A glutamine on a helix of the target, flanked by alanines, a valine and several charged residues, is where this nanobody's starting design gathers hydrogen bonds from different parts of its fold. The target is an ATP-binding cassette domain-containing protein from Enterobacterales, possibly just one domain of it.

Target: LGMVFQNFNLFPHMTVLANCTFALKLALRMAGAQAEAVARDYLQKVNVLDQAEKYPGELSGGQQQRVAIARALCLQ

Starting nanobody: QVQLVESGGGLVQPRGSLRLSCAASGFTLGNYAMSWYRQAPGKEREMVSTIDSSGGYTNYSDSVKGRFTISRDNAKNTVYLHMNSLKPEDTAVYYCNAVIGRNGPWGQGTQVTVSS

Predicted complex (target, then binder):
Amino acid sequence: LGMVFQNFNLFPHMTVLANCTFALKLALRMAGAQAEAVARDYLQKVNVLDQAEKYPGELSGGQQQRVAIARALCLQ
Amino acid sequence: QVQLVESGGGLVQPRGSLRLSCAASGFTLGNYAMSWYRQAPGKEREMVSTIDSSGGYTNYSDSVKGRFTISRDNAKNTVYLHMNSLKPEDTAVYYCNAVIGRNGPWGQGTQVTVSS
């Protein structure tokens, strides 16, 4: 499951935050509020938490890459 | 060895208050999001509250919102659940949980009983 999320681009129809929380809920069966807290911590670590409510299309390529990294780190 | 130990449970009257503590050892609690769960007899375990690593984000289940407050003291490596206006339906074993990688540790639980 972790490998699946590592190899795909962000879901364009989900916000930055939702991209991370969806992965946590699906792969780890995490409760939604817990997934949000974890996702916010990793998004902060890669300096894109302020973009949490935006969609991938609103981000620079570098920002999109940071979000993908945060999603992968969530699943470690 | 990574360990979480819950304490502070007990028997309390309705509308009473309790403070639960969750002490971490073997890891730095301040690096992780922490959650409280509870499980009543014959029911599934349910999330009660969660707090991010800094304490800047908290969330509560609808059943406890406005009555319970999660907090953390990272210097003491401890997370708290302040429970006010307790009701008989809050009776459960309360567990804390840290998300460290895929398999965060769980504590042994502490019993909270609210009698009429």

Every structure and outcome here is predicted by computation, not measured. Numbering runs sequentially along each chain, without an antibody scheme. Residues belong to the binder unless identified as the target's.

## Mutant 1

Q: Ala33 (CDR1) rests against target Ala37. Arg102 (CDR3) contacts target Leu28 and hydrogen-bonds to the backbone of target Leu75. Is Ala33Gly with Arg102Leu predicted to be at least as good as the starting design?

A: No, it falls short, and cannot be placed reliably on the target. Losing alanine's methyl or arginine's hydrogen-bonding group could be responsible.

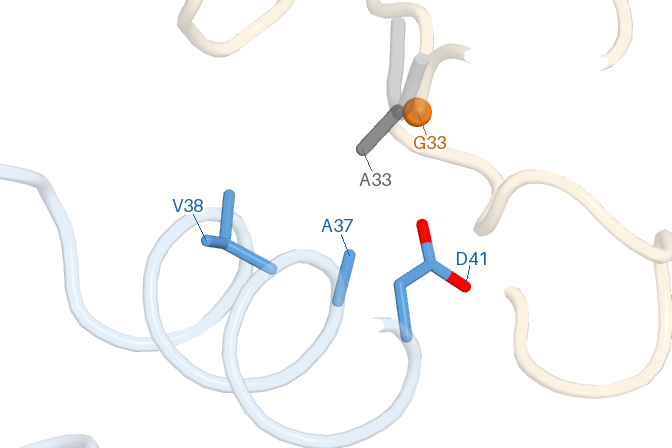
Ala33Gly near target Ala37, Val38 and Asp41, with the old side chain gray, the new orange and target residues blue. Dashes in these pictures mark polar contacts in a single prediction; the description keeps to bonds found in a majority of the models.

## Mutant 2

Q: In CDR2, Thr50 lies against target Ala33 and Gln34, while Ile51 grazes target Ala37. With Thr50Leu and Ile51Arg, would predicted binding suffer?

A: Yes, and the binding position becomes uncertain. Leucine may crowd the helix, or arginine may disturb a position that usually faces the nanobody's core.

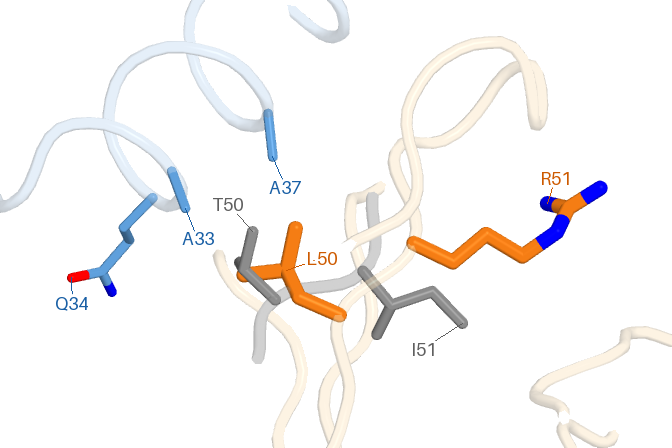
Thr50Leu and Ile51Arg near target Ala33, Gln34 and Ala37.

## Mutant 3

Q: In CDR2, Asp52 contacts target Ala37, close to the like charge of target Asp41. Tyr57 covers target Glu36, Ala37 and Arg40, hydrogen-bonding to that glutamate. Would Asp52Asn with Tyr57Asn be a step backward?

A: Yes, predicted binding worsens, with no dependable arrangement. Any relief from removing the charge may be outweighed by losing the ring.

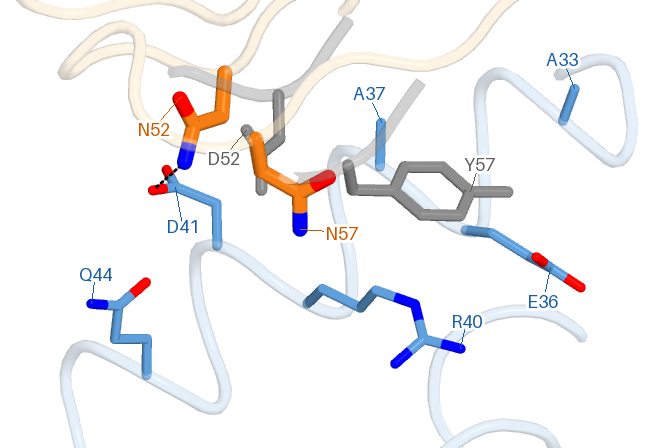
Asp52Asn and Tyr57Asn near target Glu36, Ala37, Arg40 and Asp41.

## Mutant 4

Q: Tyr32 (CDR1) brushes target Asp41, and Arg102 reaches target Leu28 and Leu75. Is the predicted effect of Tyr32Arg with Arg102Tyr enhancing, neutral or detrimental?

A: Detrimental, and the fit is unresolved. Both mutants lacking Arg102 fare worse, hinting that its reach matters, although each carries another replacement.

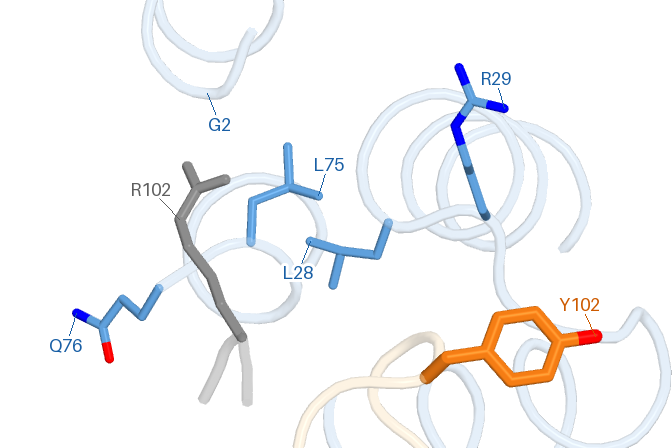
Arg102Tyr, overlaid on the earlier pose, near target Leu28, Arg29 and Leu75.

## Mutant 5

Q: Tyr57 spans target Glu36, Ala37 and Arg40, while Gly101 (CDR3) skims target Gln76. Does Tyr57Val with Gly101Glu meet the standard of the running best, still the starting design?

A: No, it is predicted to fall short, with no trustworthy placement. Valine probably covers too little helix, and replacing glycine may also constrain CDR3.

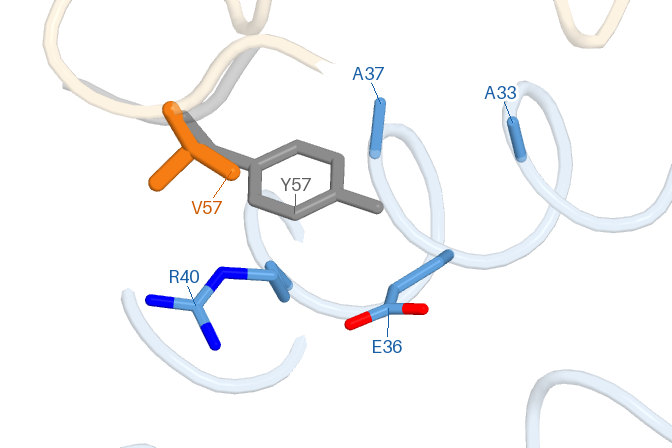
Tyr57Val, overlaid on the earlier pose, near target Glu36, Ala37 and Arg40.

## Mutant 6

Q: Thr50 contacts target Ala33 and Gln34, whereas Ile100 (CDR3) has no consistent partner. Would Thr50Val with Ile100Tyr hurt predicted binding?

A: No, it improves greatly, and both replacements enter the running best. Val50 keeps threonine's contacts with a similarly shaped, nonpolar side chain. Tyr100 nestles among target Leu28, Met30, Val38 and Cys74, hydrogen-bonding to the backbone of target Cys74 and Gln76.

Framework Met47 gains contact with target Gln34, while Asn97 loses its hydrogen bond to that residue and Arg102 leaves target Leu28. Tyrosine's new contacts plausibly help, but valine's share is unknown.

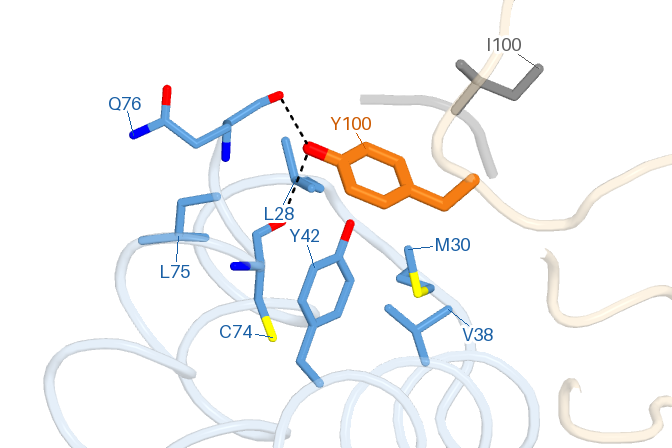
Ile100Tyr near target Leu28, Met30, Val38, Cys74 and Gln76.

## Mutant 7

Q: Ser35 (CDR1) hydrogen-bonds to target Gln34, and Val50 sits against target Ala33 and Gln34. Would Ser35Ala with Val50Ala set this binder back?

A: Yes, predicted binding worsens sharply, and no clear complex emerges. Removing a hydroxyl and trimming valine probably leaves the glutamine poorly held.

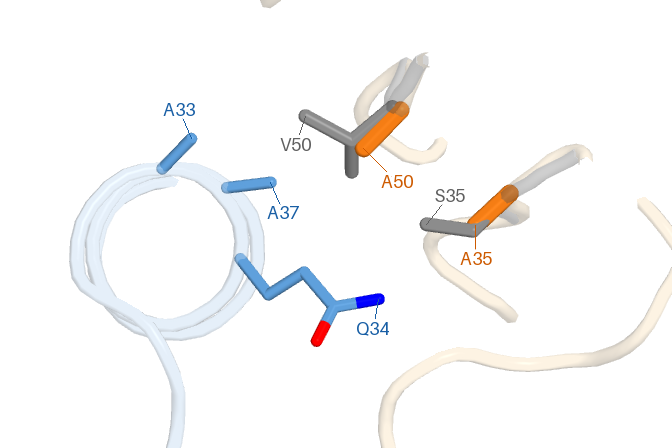
Ser35Ala and Val50Ala, overlaid on the earlier pose, near target Ala33, Gln34 and Ala37.

## Mutant 8

Q: Val50 meets target Ala33 and Gln34, and Val99 (CDR3) fits against target Met30, Gln34 and Val38. How should Val50Thr with Val99Phe be classed for predicted affinity?

A: Strongly detrimental, with placement in doubt. Threonine is compatible with the starting interface, so an oversized phenylalanine is a reasonable suspect, though the reversion may also cost something.

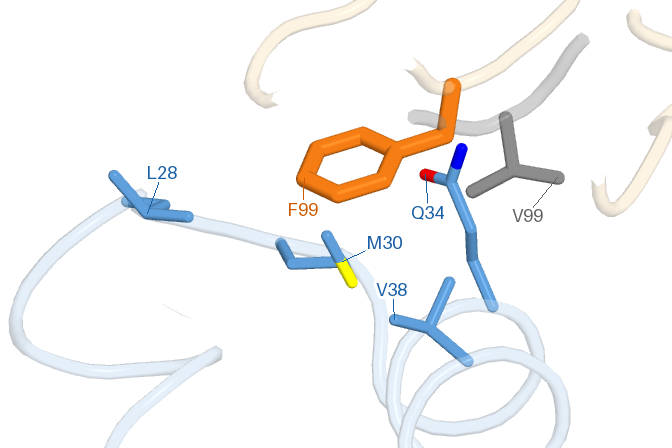
Val99Phe near target Leu28, Met30, Gln34 and Val38.

## Mutant 9

Q: Asp52 touches target Ala37 near target Asp41, and Tyr57 lies across target Glu36, Ala37 and Arg40. Is Asp52Thr with Tyr57Trp at least the equal of the running best?

A: Yes, it is predicted to surpass it, and both replacements are kept. Thr52 still touches target Ala37, without the like charge. Trp57 retains tyrosine's partners and adds target Ala33, although the binder's own Ala33 loses contact with target Ala37. Reduced repulsion and a broader ring could each contribute.

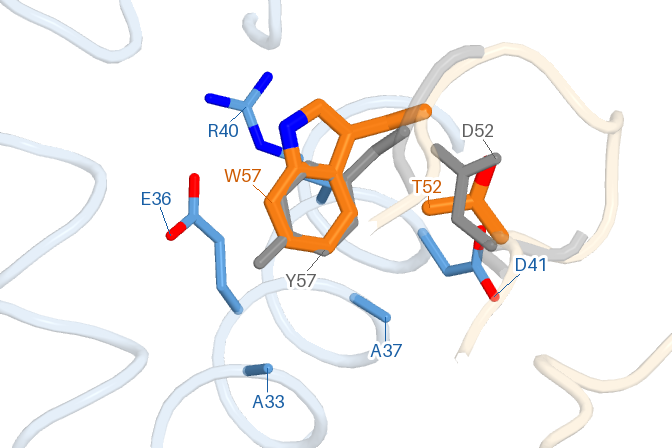
Asp52Thr and Tyr57Trp near target Ala33, Glu36, Ala37, Arg40 and Asp41.

## Mutant 10

Q: Ala33 hydrogen-bonds to target Asp41 through its backbone, and Ser53 (CDR2) does so through both backbone and side chain. Would predicted binding suffer under Ala33Asp with Ser53His?

A: Yes, severely, and the model cannot settle on a fit. Aspartate may repel target Asp41, while histidine may be too large to reproduce serine's bonding.

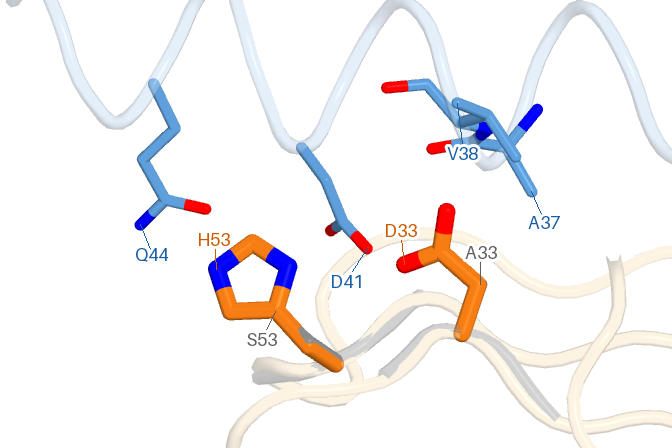
Ala33Asp and Ser53His, overlaid on the earlier pose, near target Ala37, Val38, Asp41 and Gln44.

## Mutant 11

Q: Ala33's backbone bonds to target Asp41, and Val99 contacts target Gln34 and Val38. Would Ala33His with Val99Leu be a step backward?

A: Yes, predicted binding is far worse, and the arrangement is unreliable. Both replacements add bulk where the helix probably leaves little room.

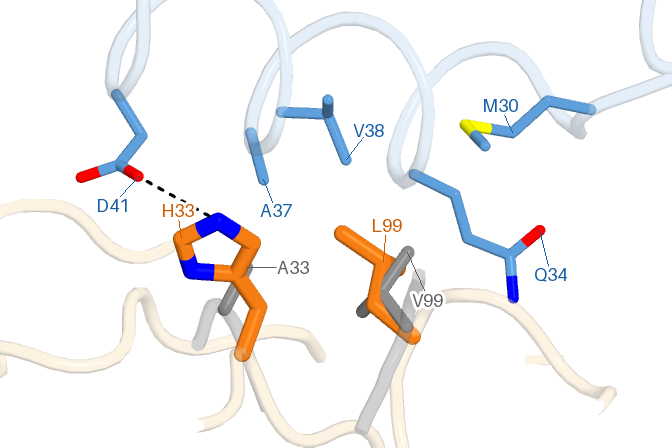
Ala33His and Val99Leu near target Gln34, Ala37, Val38 and Asp41.

## Mutant 12

Q: Asn59 (CDR2) rests on target Ala33, and Val99 on target Gln34 and Val38. Is Asn59Tyr with Val99Phe predicted to be enhancing, neutral or detrimental?

A: Detrimental. Tyr59 keeps asparagine's contact, but Phe99 only grazes target Gln34. That glutamine loses its hydrogen bond with Ser35 and its contact with Val50, and Tyr100 leaves target Leu28. The pattern suggests that phenylalanine pushes the helix away, though neither replacement is tested alone.

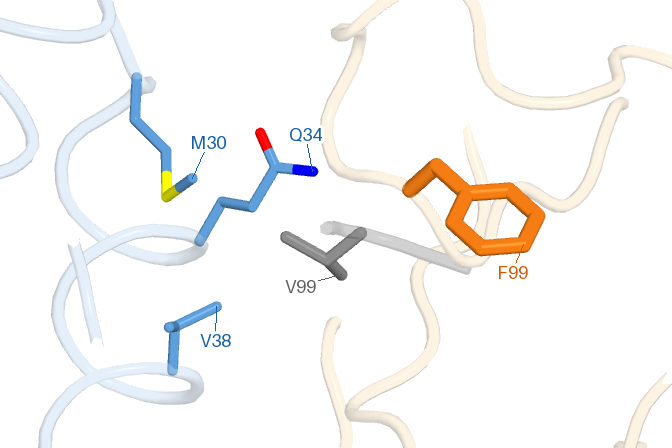
Val99Phe near target Met30, Gln34 and Val38.

## Mutant 13

Q: Ser35 bonds to target Gln34, while Trp57 covers target Ala33, Glu36, Ala37 and Arg40. Does Ser35Gln with Trp57Ser hold its own against the running best?

A: No, it is predicted to fall far short, with no credible placement. Serine cannot supply a ring's surface, and glutamine may be too long for position 35.

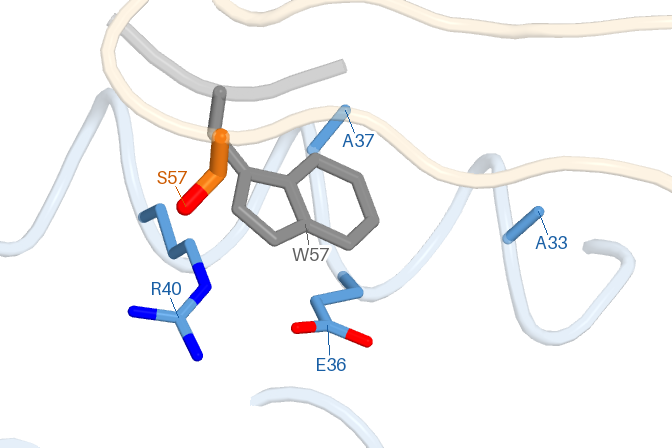
Trp57Ser near target Ala33, Glu36, Ala37 and Arg40.

## Mutant 14

Q: Thr52 touches target Ala37, which Trp57 also covers along with target Ala33, Glu36 and Arg40. If Thr52Tyr and Trp57Phe were made, would predicted binding suffer?

A: Yes, greatly, leaving the complex ill-defined. Tyrosine may crowd position 52, and phenylalanine lacks both tryptophan's breadth and tyrosine's hydroxyl. Evidently a ring at 57 is no guarantee.

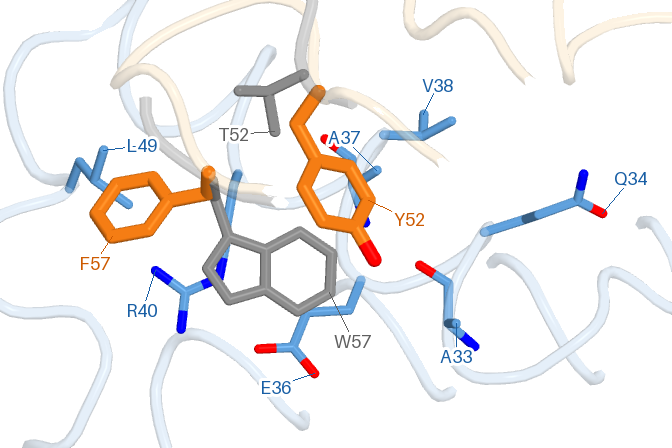
Thr52Tyr and Trp57Phe, overlaid on the earlier pose, near target Ala33, Glu36, Ala37 and Arg40.

## Mutant 15

Q: Leu29 (CDR1) makes no lasting target contact. Tyr100 contacts target Leu28, Met30, Val38 and Cys74, and bonds to the backbone of target Cys74 and Gln76. Would Leu29Phe with Tyr100Glu be a step backward?

A: No, it is a predicted step forward, and both replacements join the running best. Phe29 also has no steady partner. Glu100 keeps only target Val38 from tyrosine's contacts but hydrogen-bonds to target Tyr42, while Arg102 gains a bond to the backbone of target Leu28.

The new bonds may help, or Phe29 may support CDR1. The contacts alone do not explain why giving up so much packing pays.

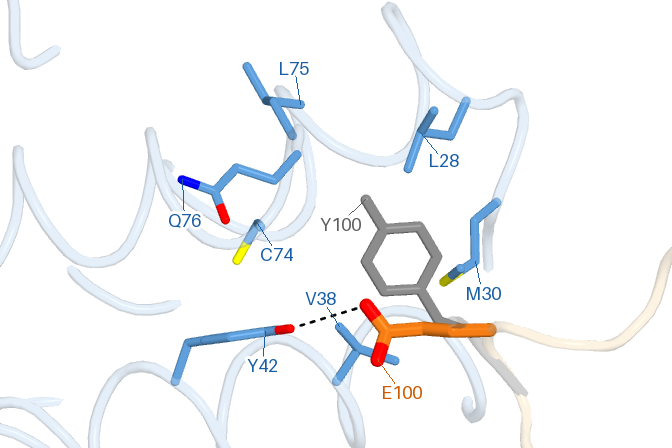
Tyr100Glu near target Leu28, Met30, Val38, Tyr42 and Cys74.

## Mutant 16

Q: Ala33's backbone bonds to target Asp41, and Val99 lies against target Met30, Gln34 and Val38. How does Ala33Pro with Val99Leu classify for predicted affinity?

A: Detrimental. Pro33 contacts target Ala37 and Val38 but lacks the backbone hydrogen needed for alanine's bond. Leu99 only skims target Gln34 and Val38. Val50 loses target Gln34, and Glu100 loses target Val38 and Tyr42. As with phenylalanine, a larger residue at 99 may unseat its neighbours.

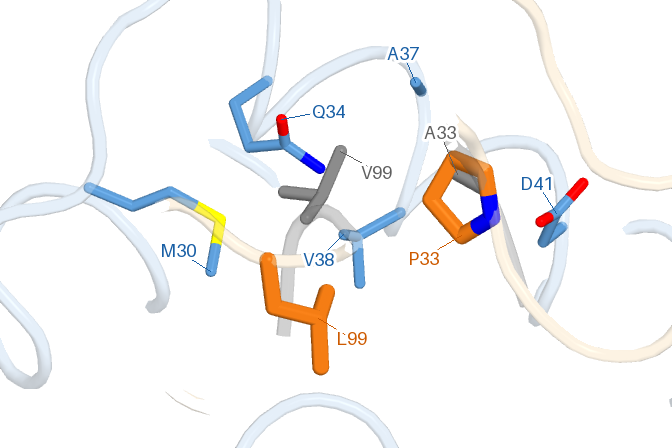
Ala33Pro and Val99Leu near target Met30, Gln34, Ala37, Val38 and Asp41.

## Mutant 17

Q: Asn31 (CDR1) brushes target Asp41 and Lys45, and Thr52 touches target Ala37. Is Asn31Asp with Thr52Ile at least as good as the running best?

A: No, it is predicted to be far worse, and its position is uncertain. Repulsion from target Asp41 may outweigh any attraction to target Lys45, and isoleucine may be too bulky at 52.

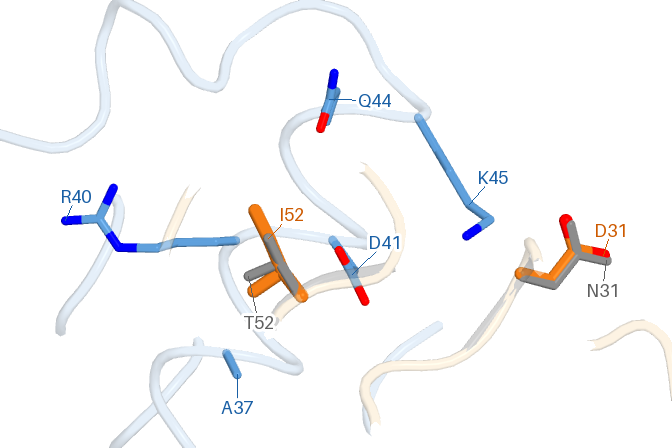
Asn31Asp and Thr52Ile, overlaid on the earlier pose, near target Ala37, Asp41 and Lys45.

## What this target wants

The best design overall is mutant 15, which differs from the start by Leu29Phe, Thr50Val, Asp52Thr, Tyr57Trp and Ile100Glu. Its interface is modelled with confidence, and its predicted binding is far better than the starting design's.

Final nanobody: QVQLVESGGGLVQPRGSLRLSCAASGFTFGNYAMSWYRQAPGKEREMVSVITSSGGWTNYSDSVKGRFTISRDNAKNTVYLHMNSLKPEDTAVYYCNAVEGRNGPWGQGTQVTVSS

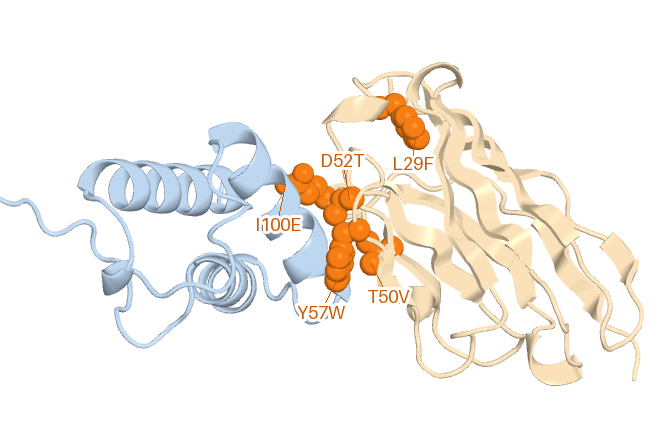
The final complex, with the target pale blue, the binder pale orange and side chains that differ from the start as orange spheres.

Because replacements come in pairs, single-position preferences remain inferences. The predictions favor surrounding target Gln34 with hydrogen bonds from Ser35 and framework Tyr37, and with nonpolar contacts from Met47, Val50 and Val99. Further along the helix, they favor small, neutral residues: Ala33 and Ser53 bonding to target Asp41, and Thr52 against target Ala37.

Broad surface is favored at 57, where tryptophan covers target Ala33, Glu36, Ala37 and Arg40. At 100, the better designs carry a side chain that both contacts target Val38 and hydrogen-bonds, with the best joining glutamate to target Tyr42 while Arg102 reaches the backbone of target Leu28.

The predictions argue against extra bulk at 33, 52 and 99, small residues at 57, negative charge near target Asp41, and giving up the hydrogen bonds of Ser35, Ser53 or Arg102.